Shaping a nanobody to fit a Rhizobium transcriptional regulator

The surface our binder covers is built mostly from helices. It has a hydrophobic patch of phenylalanine, leucine, alanine and cysteine side chains, with histidines and charged residues close by. It belongs to our target, a winged helix-turn-helix transcriptional regulator from Rhizobium. The binder is a nanobody, which reaches this surface with its three variable loops, CDR1, CDR2 and CDR3, and with part of its framework.

Here is the target sequence: MQRAAAAQSDFLGIMANRHRLHILFLLLESEHSVRDLMRELNETPVGVSRHLTILRDNNIVRSRRCGKNVRYSLTCPNTVQMVKAIAEICCQRDKEVEEE

And here is the starting nanobody: QVQLQESGGGLVQPGGSLRLSCAASGLISSILIMSWYRQAPGKERELVATTLNPGGSTQYADSVKGRFTISRDNAKNTVSLQMNSLKPEDTAVYYCNLKMLRRGDLYSYWGQGTQVTVSS

Predicted structure:
């Protein structure tokens, strides 16, 4: 699939956007609707939807219908692992605390 | 266990300033996202400011942009919200939220809230 190949080649560039990275980190916590993301990012519906479209078209997030709402989550374990690794790098300045 | 202690709230006249602080104590792990929310009586809790740590995206509600500044004091493990040019519309209970990375998962921790009242 040309879209899948493009997603692999552009993966790092997609992650470099501060708003999309913020969205991806929120999705580590739980799946979110557009409204949830608007509230946590103070973004317009159009702005959030544009970023989600980019992420979905690159197979980074997946959507599912939940009643009248659409909820977004990370697509697969490899994507989750990559987002977690980026989050860990972002936190390198902070003291690491092992779980007790 | 992580405990968040908010301080700095109070009564102030319009045009005044307050500095809210959120001190984190206990088992502190990697803080990824720091936010301030507020809730006025009869309204839903709304985001005031949020920032990715470190050097990340910082965003403010339109109603407070240019007046409020979120910051972090790494030496004291505190997150602050400097509130200038306060208006009666800013009256609310303000809540600190920290999202920490533990075992590769992100967890939210909330403070108990501090009252800010702006009235002439």
């Amino acid at each position: 699939m040309q879209r899948a190949a493009a997603a692999q080649s552009d993966f790092l560039g997609i992650m470099a956007n501060r708003h999309r990275l913020h969205i991806l980190f929120l999705l580590l916590e739980s799946e979110h609707s557009v409204r949830d993301l608007m509230r946590e990012l103070n973004e317009t519906p159009v702005g959030v939807s544009r970023h989600l479209t980019i992420l979905r078209d690159n197979n980074i997030v997946r959507s599912r219908r939940c009643g009248k709402n659409v909820r977004y989550s990370l697509t697969c374990p490899n994507t989750v692992q990559m987002v977690k690794a980026i989050a860990e790098i972002c936190c390198q300045r902070d003291k690491e605390v092992e779980e007790e | 266990q992580v405990q968040l202690q908010e301080s700095g709230g109070g009564l102030v006249q319009p045009g005044g300033s307050l500095r809210l602080s959120c001190a984190a104590s206990g088992l502190i792990s990697s803080i990824l996202i720091m936010s301030w929310y507020r809730q006025a009586p009869g309204k839903e809790r709304e985001l005031v400011a949020t920032t990715l740590n470190p050097g990340g995206s910082t965003q403010y509600a339109d109603s407070v942009k240019g007046r409020f500044t979120i910051s972090r004091d790494n030496a004291k493990n505190t997150v602050s919200l400097q509130m200038n040019s306060l208006k009666p519309e800013d009256t609310a209970v303000y809540y600190c939220n920290l999202k920490m990375l533990r075992r590769g998962d992100l967890y939210s921790y909330w403070g108990q809230g501090t009252q800010v009242t702006v009235s002439s």

The structures and the effects on binding are all computed, so take them as plausible estimates that no experiment has checked. We compare each variant with the parent, meaning the best design up to that point. Replacements are always in the binder, and the residues they touch are the target's.

We begin in CDR3 with Asp105Glu and Leu106Phe. In the parent, Asp105 forms a salt bridge with the target's Lys84, and Leu106 rests against its Glu29. The modelled interaction gets weaker. The variant has no reliable placement on the target, so we cannot read its contacts. Perhaps the longer glutamate suits the salt bridge less well, but the two effects cannot be separated here.

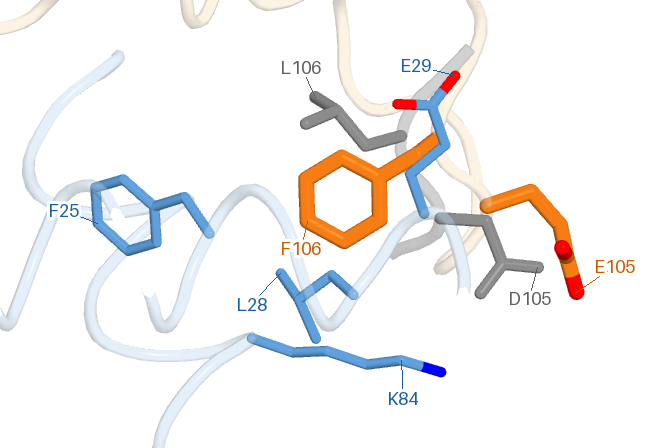
Asp105Glu and Leu106Phe are overlaid on the parent's pose, with old side chains in gray, new ones in orange, and target Phe25, Leu28, Glu29 and Lys84 in blue. These views use one predicted model apiece and draw its polar contacts as dashes; the discussion ignores those that don't recur across predictions.

Next come Leu27Tyr in CDR1 and Leu52Thr in CDR2. Leu27 touches target Glu100, while Leu52 lies against target His22 and Phe25. Predicted binding is essentially unchanged, and we keep the parent. Tyr27 finds no lasting partner, Thr52 retains only His22, and the binder's Ile33 loses touch with that histidine. A smaller, neutral residue at 52 seems tolerable in this setting.

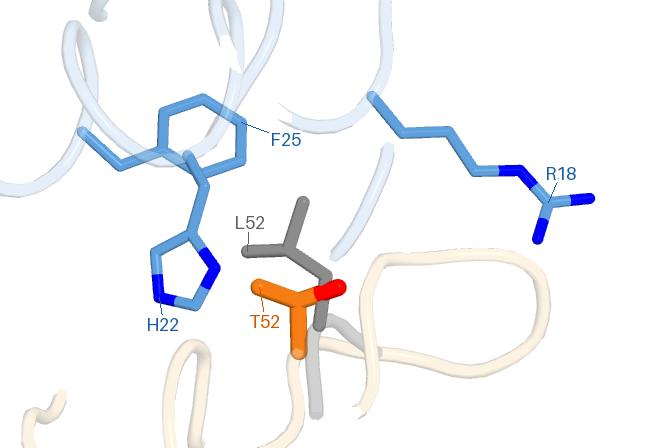
Leu52Thr is shown with target Arg18, His22 and Phe25.

Now take Ser30Val in CDR1 and Lys99Arg in CDR3. Ser30 sits against target Cys91. Lys99 leans on target Leu26 and makes salt bridges to Glu29 and Glu40. This pair is predicted to weaken binding, and the pose becomes uncertain. Arginine keeps the charge, but its broad tip may fit differently between the glutamates, or the branched valine may crowd its site.

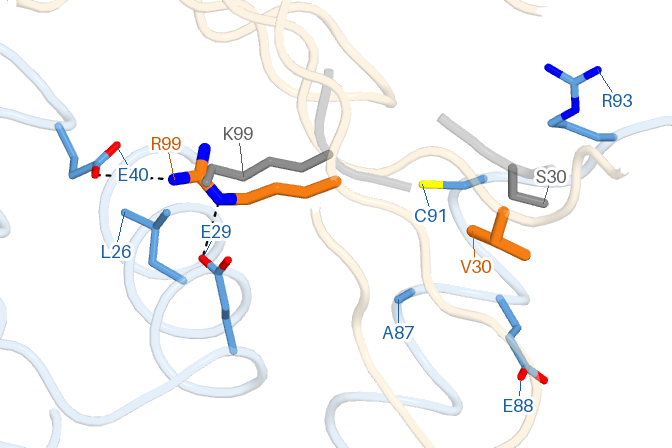
Ser30Val and Lys99Arg appear with target residues including Leu26, Glu29, Glu40 and Cys91.

Leu52Asp and Ser57Asp both fall in CDR2, where Leu52 covers target His22 and Phe25, and Ser57 meets target Arg18. The modelled interaction gets much weaker, with no dependable pose. An aspartate near arginine could be favorable, but burying another against a phenylalanine ring would strip water from its charge, a likely cost here.

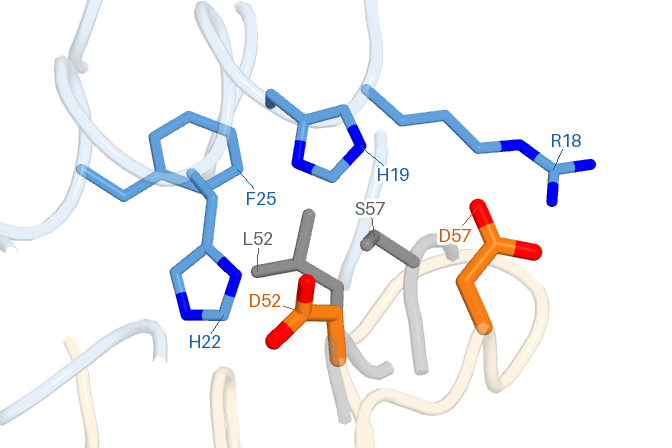
Leu52Asp and Ser57Asp are overlaid on the parent's pose beside target Arg18, His19, His22 and Phe25.

Consider Leu27Pro together with Arg103Tyr in CDR3. Leu27 contacts target Glu100, whereas Arg103 has no regular partner. Predicted binding weakens, and the binder's position is unclear. The contacts explain little, although proline might restrict the shape of CDR1.

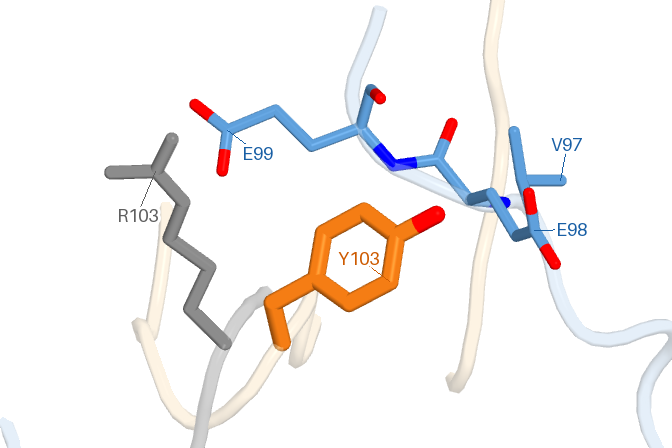
Arg103Tyr is placed on the parent's pose near target Val97, Glu98 and Glu99.

Another variant combines Ile31Val in CDR1 with Leu52Arg. Ile31 only grazes target Cys91 and Asp94, and Leu52 rests on the rings of target His22 and Phe25. The result is a large drop in predicted binding, without a trustworthy pose. Arginine is the likelier cause, since it brings a long, charged side chain to those rings, with the target's own Arg18 nearby.

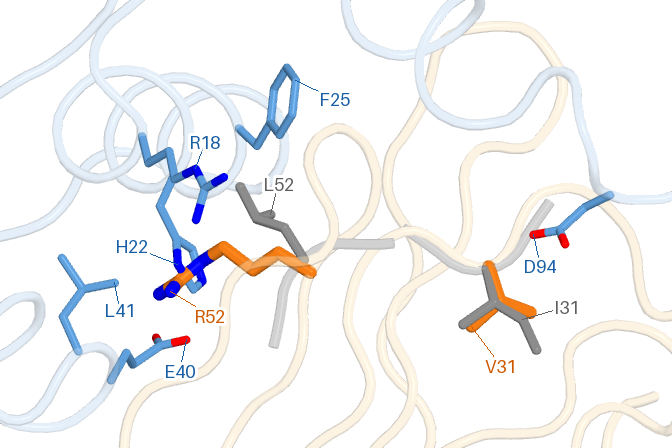
Ile31Val and Leu52Arg are overlaid on the parent's pose, with target residues including Arg18, His22, Phe25 and Asp94.

What about Gly55Ala in CDR2 with Leu106Asp? Gly55 brushes target Arg18, and Leu106 lies along target Glu29. The modelled interaction becomes far weaker, and no clear arrangement emerges. Repulsion between the new aspartate and Glu29 is a plausible reason, though losing glycine's backbone freedom may also matter.

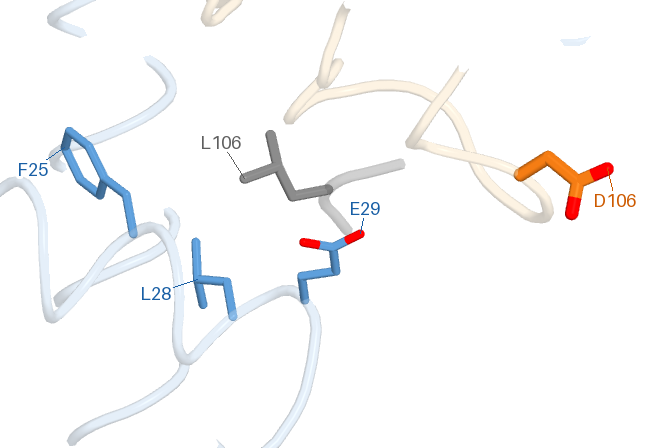
Leu106Asp is set on the parent's pose beside target Phe25, Leu28 and Glu29.

We turn to Asn53Tyr in CDR2, paired with Leu106Phe. Asn53 hydrogen-bonds to target Asp94, and Leu106 touches target Glu29. The pair is predicted to strengthen binding greatly, and this variant becomes the parent.

Phe106 now spans target Leu28 and Glu29, while Tyr53 only skims target Cys91 and Arg93. Elsewhere, binder Ile31 reaches target Arg93, binder Leu52 reaches target Arg18, and framework Tyr37 hydrogen-bonds to target Glu40. In exchange, the binder's Leu47 leaves target Asn42, and its Arg72 and Lys99 lose salt bridges to target Asp94 and Glu40, respectively. The phenyl ring's wider coverage probably helps. But the same replacement fared poorly alongside Asp105Glu, so we cannot credit it alone.

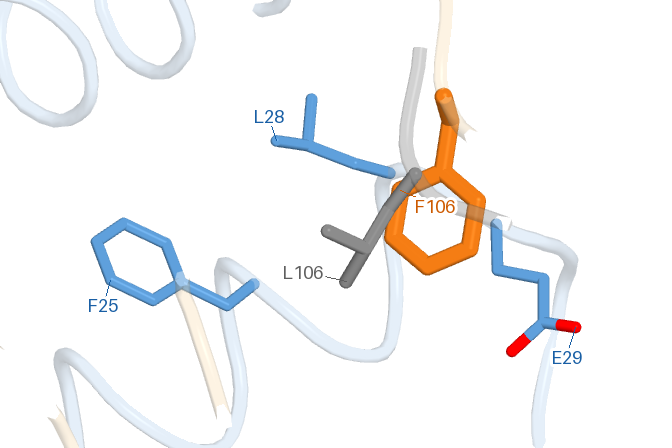
Leu106Phe is shown with target Phe25, Leu28 and Glu29.

On this parent come Leu32Arg in CDR1 and Leu101Phe in CDR3. Leu32 nestles among target Phe25, Ala87 and Cys91, and Leu101 meets target Lys84 and Glu88. The modelled interaction gets weaker. The binder takes a different pose, with Arg32 scarcely reaching Phe25 and Phe101 lying on target Leu21 and Phe25. One reading is that the hydrophobic patch sheds the charge and takes up the new ring instead.

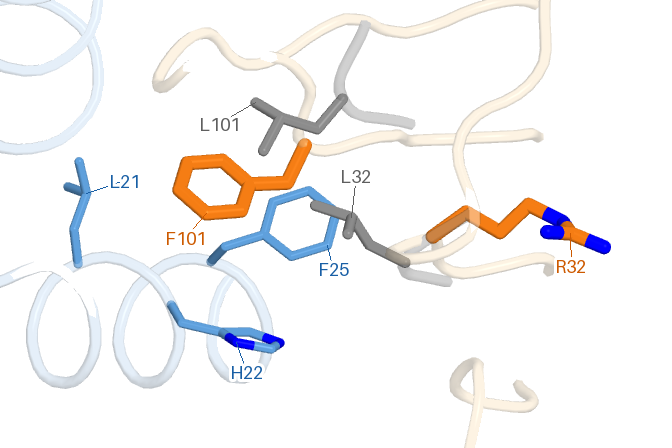
Leu32Arg and Leu101Phe appear with target Leu21, His22 and Phe25, with the parent overlaid on the variant's pose.

Next are Leu52Val and, in CDR3, Gly104Asn. Leu52 now touches target Arg18, His22 and Phe25, and Gly104 makes a backbone hydrogen bond with target Lys84. Predicted binding falls sharply, leaving the pose unresolved. Valine may be too short, but the similarly sized threonine was tolerated in the earlier parent, so suspicion also falls on losing the glycine.

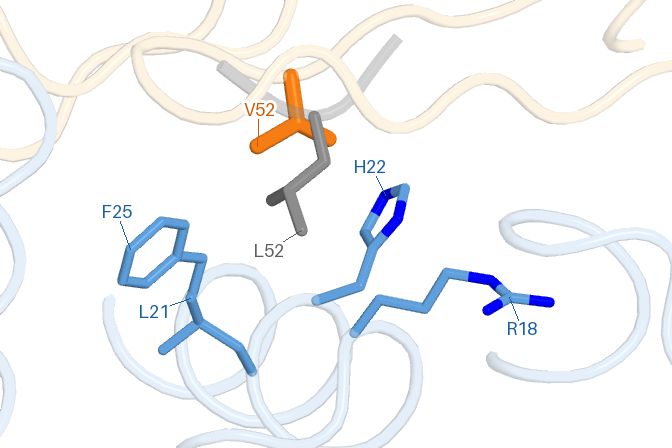
Leu52Val is overlaid on the parent's pose among target Arg18, Leu21, His22 and Phe25.

Leu32Met and Leu101Gln revisit two leucines, the former against target Phe25, Ala87 and Cys91, the latter against target Lys84 and Glu88. The modelled interaction is much weaker, and the binder cannot be placed with confidence. Flexible methionine may fill the patch less snugly, and polar glutamine may be a poorer match for the carbon stems of lysine and glutamate.

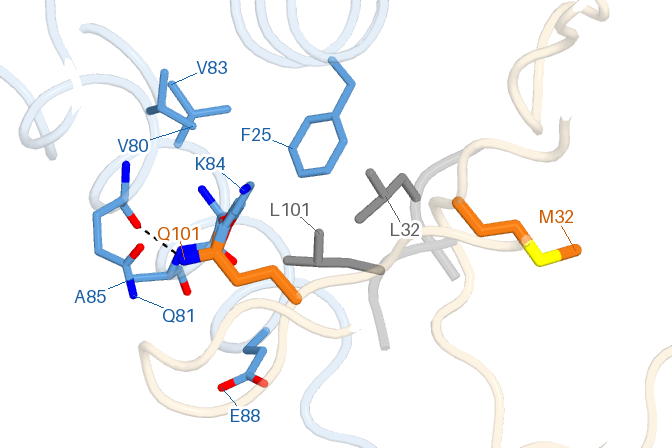
Leu32Met and Leu101Gln are drawn with target residues including Phe25, Lys84 and Glu88.

Now consider Ser30Asp with Pro54Phe in CDR2. Ser30 touches target Cys91, and Pro54 sits among target Leu21, Phe25, Cys90 and Cys91. The modelled interaction gets stronger, and both replacements are carried forward.

Asp30 keeps Cys91 and adds a salt bridge to target Lys95. Phe54 lies against target Leu21, Phe25, Cys90 and Asp94. The binder's Ile33 gains target Phe25, its Leu47 regains target Asn42, and its Ser57 forms a backbone hydrogen bond with target His22. Meanwhile the recently gained contacts of binder Ile31 and Tyr37 disappear, and binder Leu32 leaves Cys91. Both the charge pairing and the larger hydrophobic side chain could contribute.

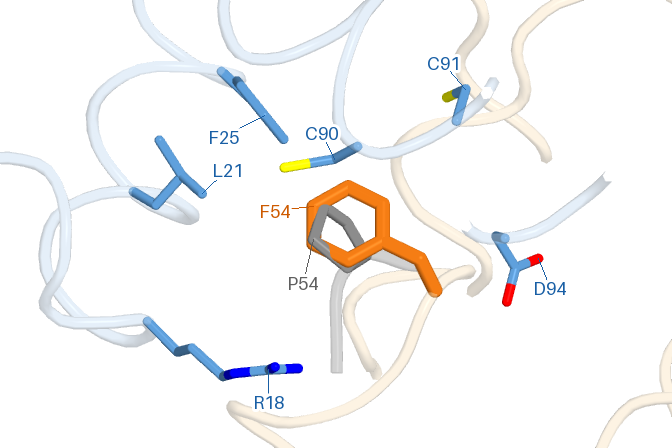
Pro54Phe appears with target Arg18, Leu21, Phe25, Cys90, Cys91 and Asp94, with the parent overlaid on the variant's pose.

Ser29Gln in CDR1 comes with Arg102Leu in CDR3. Ser29 makes only glancing contact with target Lys95, and Arg102 has no consistent partner. These replacements are predicted to strengthen binding, giving us a new parent. Gln29 makes a backbone hydrogen bond with Lys95, while Leu102 also lacks a steady contact. Binder Leu101 loses target Glu88, and binder Asp30 moves near that same negative charge. The hydrogen bond may help, but the contacts account for the gain only in part.

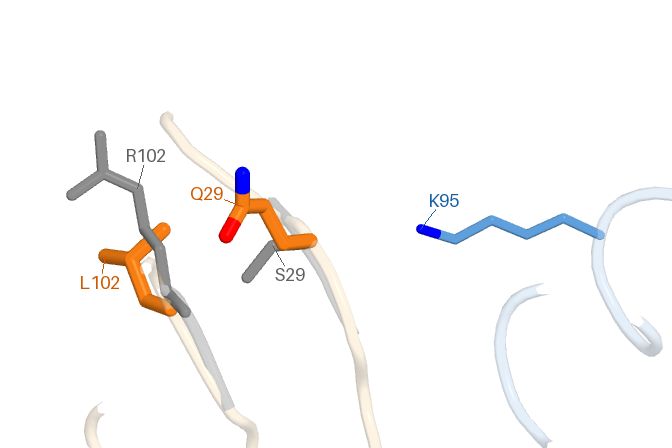
Ser29Gln and Arg102Leu are shown with target Lys95.

Take Phe54Tyr with Asp105Phe. Phe54 rests on target Phe25, Cys90 and Asp94, while Asp105 by now has no stable contact. Predicted binding weakens greatly, and there is no reliable pose. Tyrosine's hydroxyl may be hard to accommodate in a largely nonpolar site, or the bulky ring at 105 may reshape CDR3.

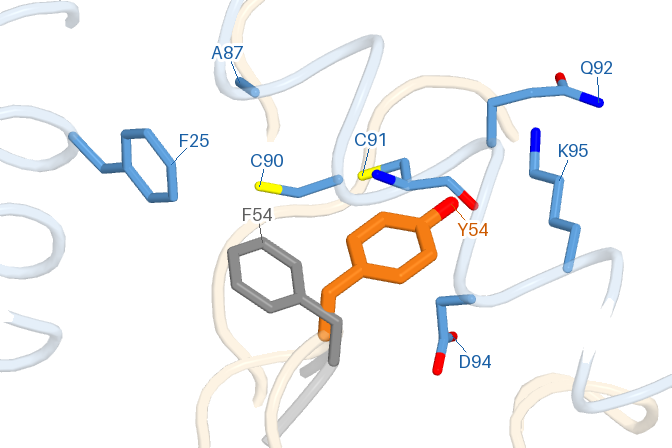
Phe54Tyr is placed on the parent's pose among target residues including Phe25, Cys90, Cys91 and Asp94.

Then we have Ile33His in CDR1 and Gly56Gln in CDR2. Ile33 fits against target His22, Phe25 and Leu26, and Gly56 just brushes target Arg18. The modelled interaction gets far weaker, with the placement left in doubt. A polar ring probably substitutes poorly for isoleucine on this patch, although the glycine replacement could share the blame.

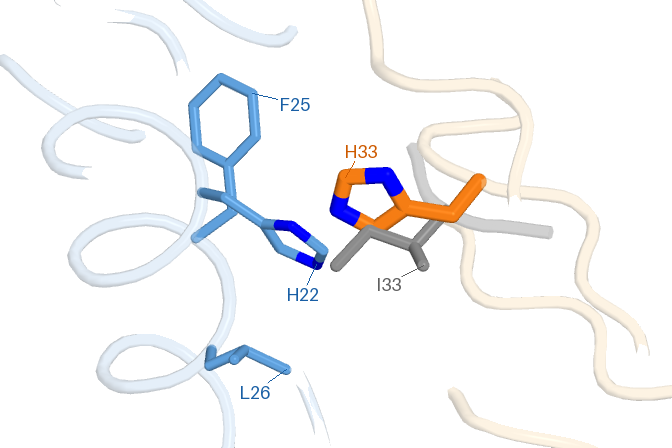
Ile33His is drawn with target His22, Phe25 and Leu26.

Gly55Gln and Gly104Ala replace two glycines. Gly55 lightly touches target Arg18, and Gly104 has its backbone hydrogen bond with target Lys84. This variant is predicted to weaken binding. Ala104 nevertheless keeps that bond, and Gln55 settles against Arg18. Binder Phe54 gains target Leu21 and Cys91, and binder Asp62 hydrogen-bonds to target Asn42. However, the binder's Leu47 loses Asn42, its Leu52 loses Arg18, and its Ser57 loses a hydrogen bond to target His19. The added side chains may shift the loops, trading away more useful contacts than they create.

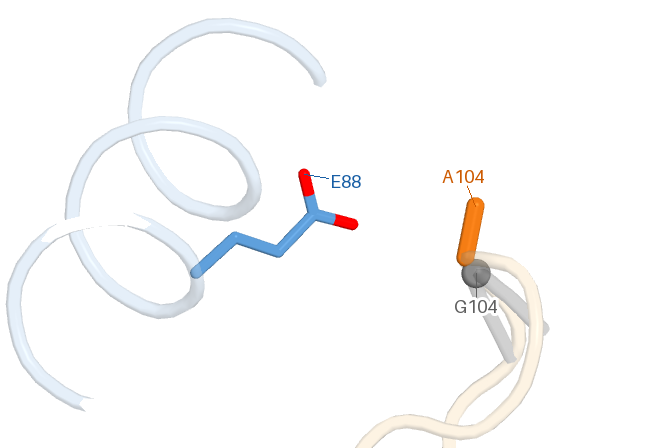
Gly104Ala is shown with target Glu88.

Now pair Ile33Ser with Leu52Arg. Both original residues touch target His22 and Phe25, with Ile33 also reaching target Leu26 and Leu52 reaching target Arg18. The modelled interaction gets much weaker, and no convincing pose appears. The likely reason is that both replacements take hydrophobic cover from the same two rings.

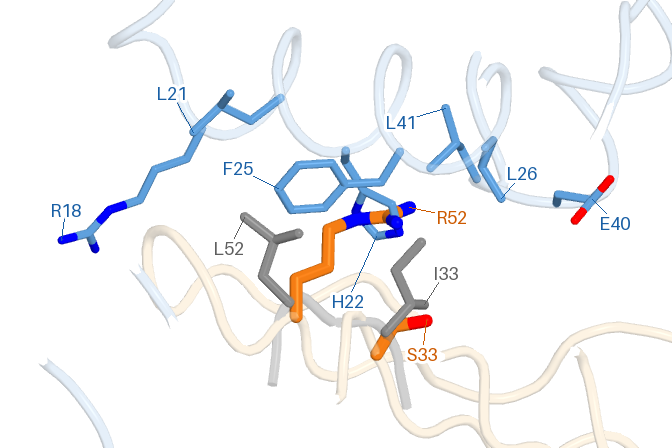
Ile33Ser and Leu52Arg are overlaid on the parent's pose, with target residues including Arg18, His22, Phe25 and Leu26.

The best design overall therefore carries Ser29Gln, Ser30Asp, Asn53Tyr, Pro54Phe, Arg102Leu and Leu106Phe. Its predicted binding is far stronger than that of the starting nanobody, and its interface is modelled with confidence.

Here is its sequence: QVQLQESGGGLVQPGGSLRLSCAASGLIQDILIMSWYRQAPGKERELVATTLYFGGSTQYADSVKGRFTISRDNAKNTVSLQMNSLKPEDTAVYYCNLKMLLRGDFYSYWGQGTQVTVSS

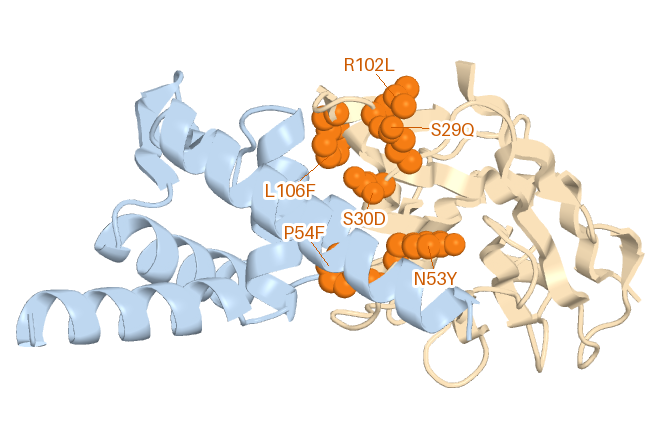
The whole final complex has the target in pale blue, the binder in pale orange, and the side chains that differ from the start as orange spheres.

So what does this target want? The predictions favor hydrophobic cover around its His22, Phe25 and Leu26, supplied by the binder's Leu32, Ile33, Leu52 and Phe54, with Phe106 extending the interface to target Leu28. Around that patch they favor matched charges: binder Asp30 with target Lys95, binder Lys99 with target Glu29, and framework Arg72 with target Asp94 and Glu98. The favored design also has small polar residues, Thr50 and Ser57, hydrogen-bonding to target His22, and backbone hydrogen bonds linking its Gln29 to target Lys95 and its Gly104 to target Lys84, which its Leu101 also touches.

The predictions argue against charge at binder positions 32 and 52, polar residues at 33, and an acid at 106. They also favor keeping the glycines at 55, 56 and 104, and caution that even an added hydroxyl at 54 may be costly. Since every replacement comes with a partner, each of these single-position preferences remains an inference.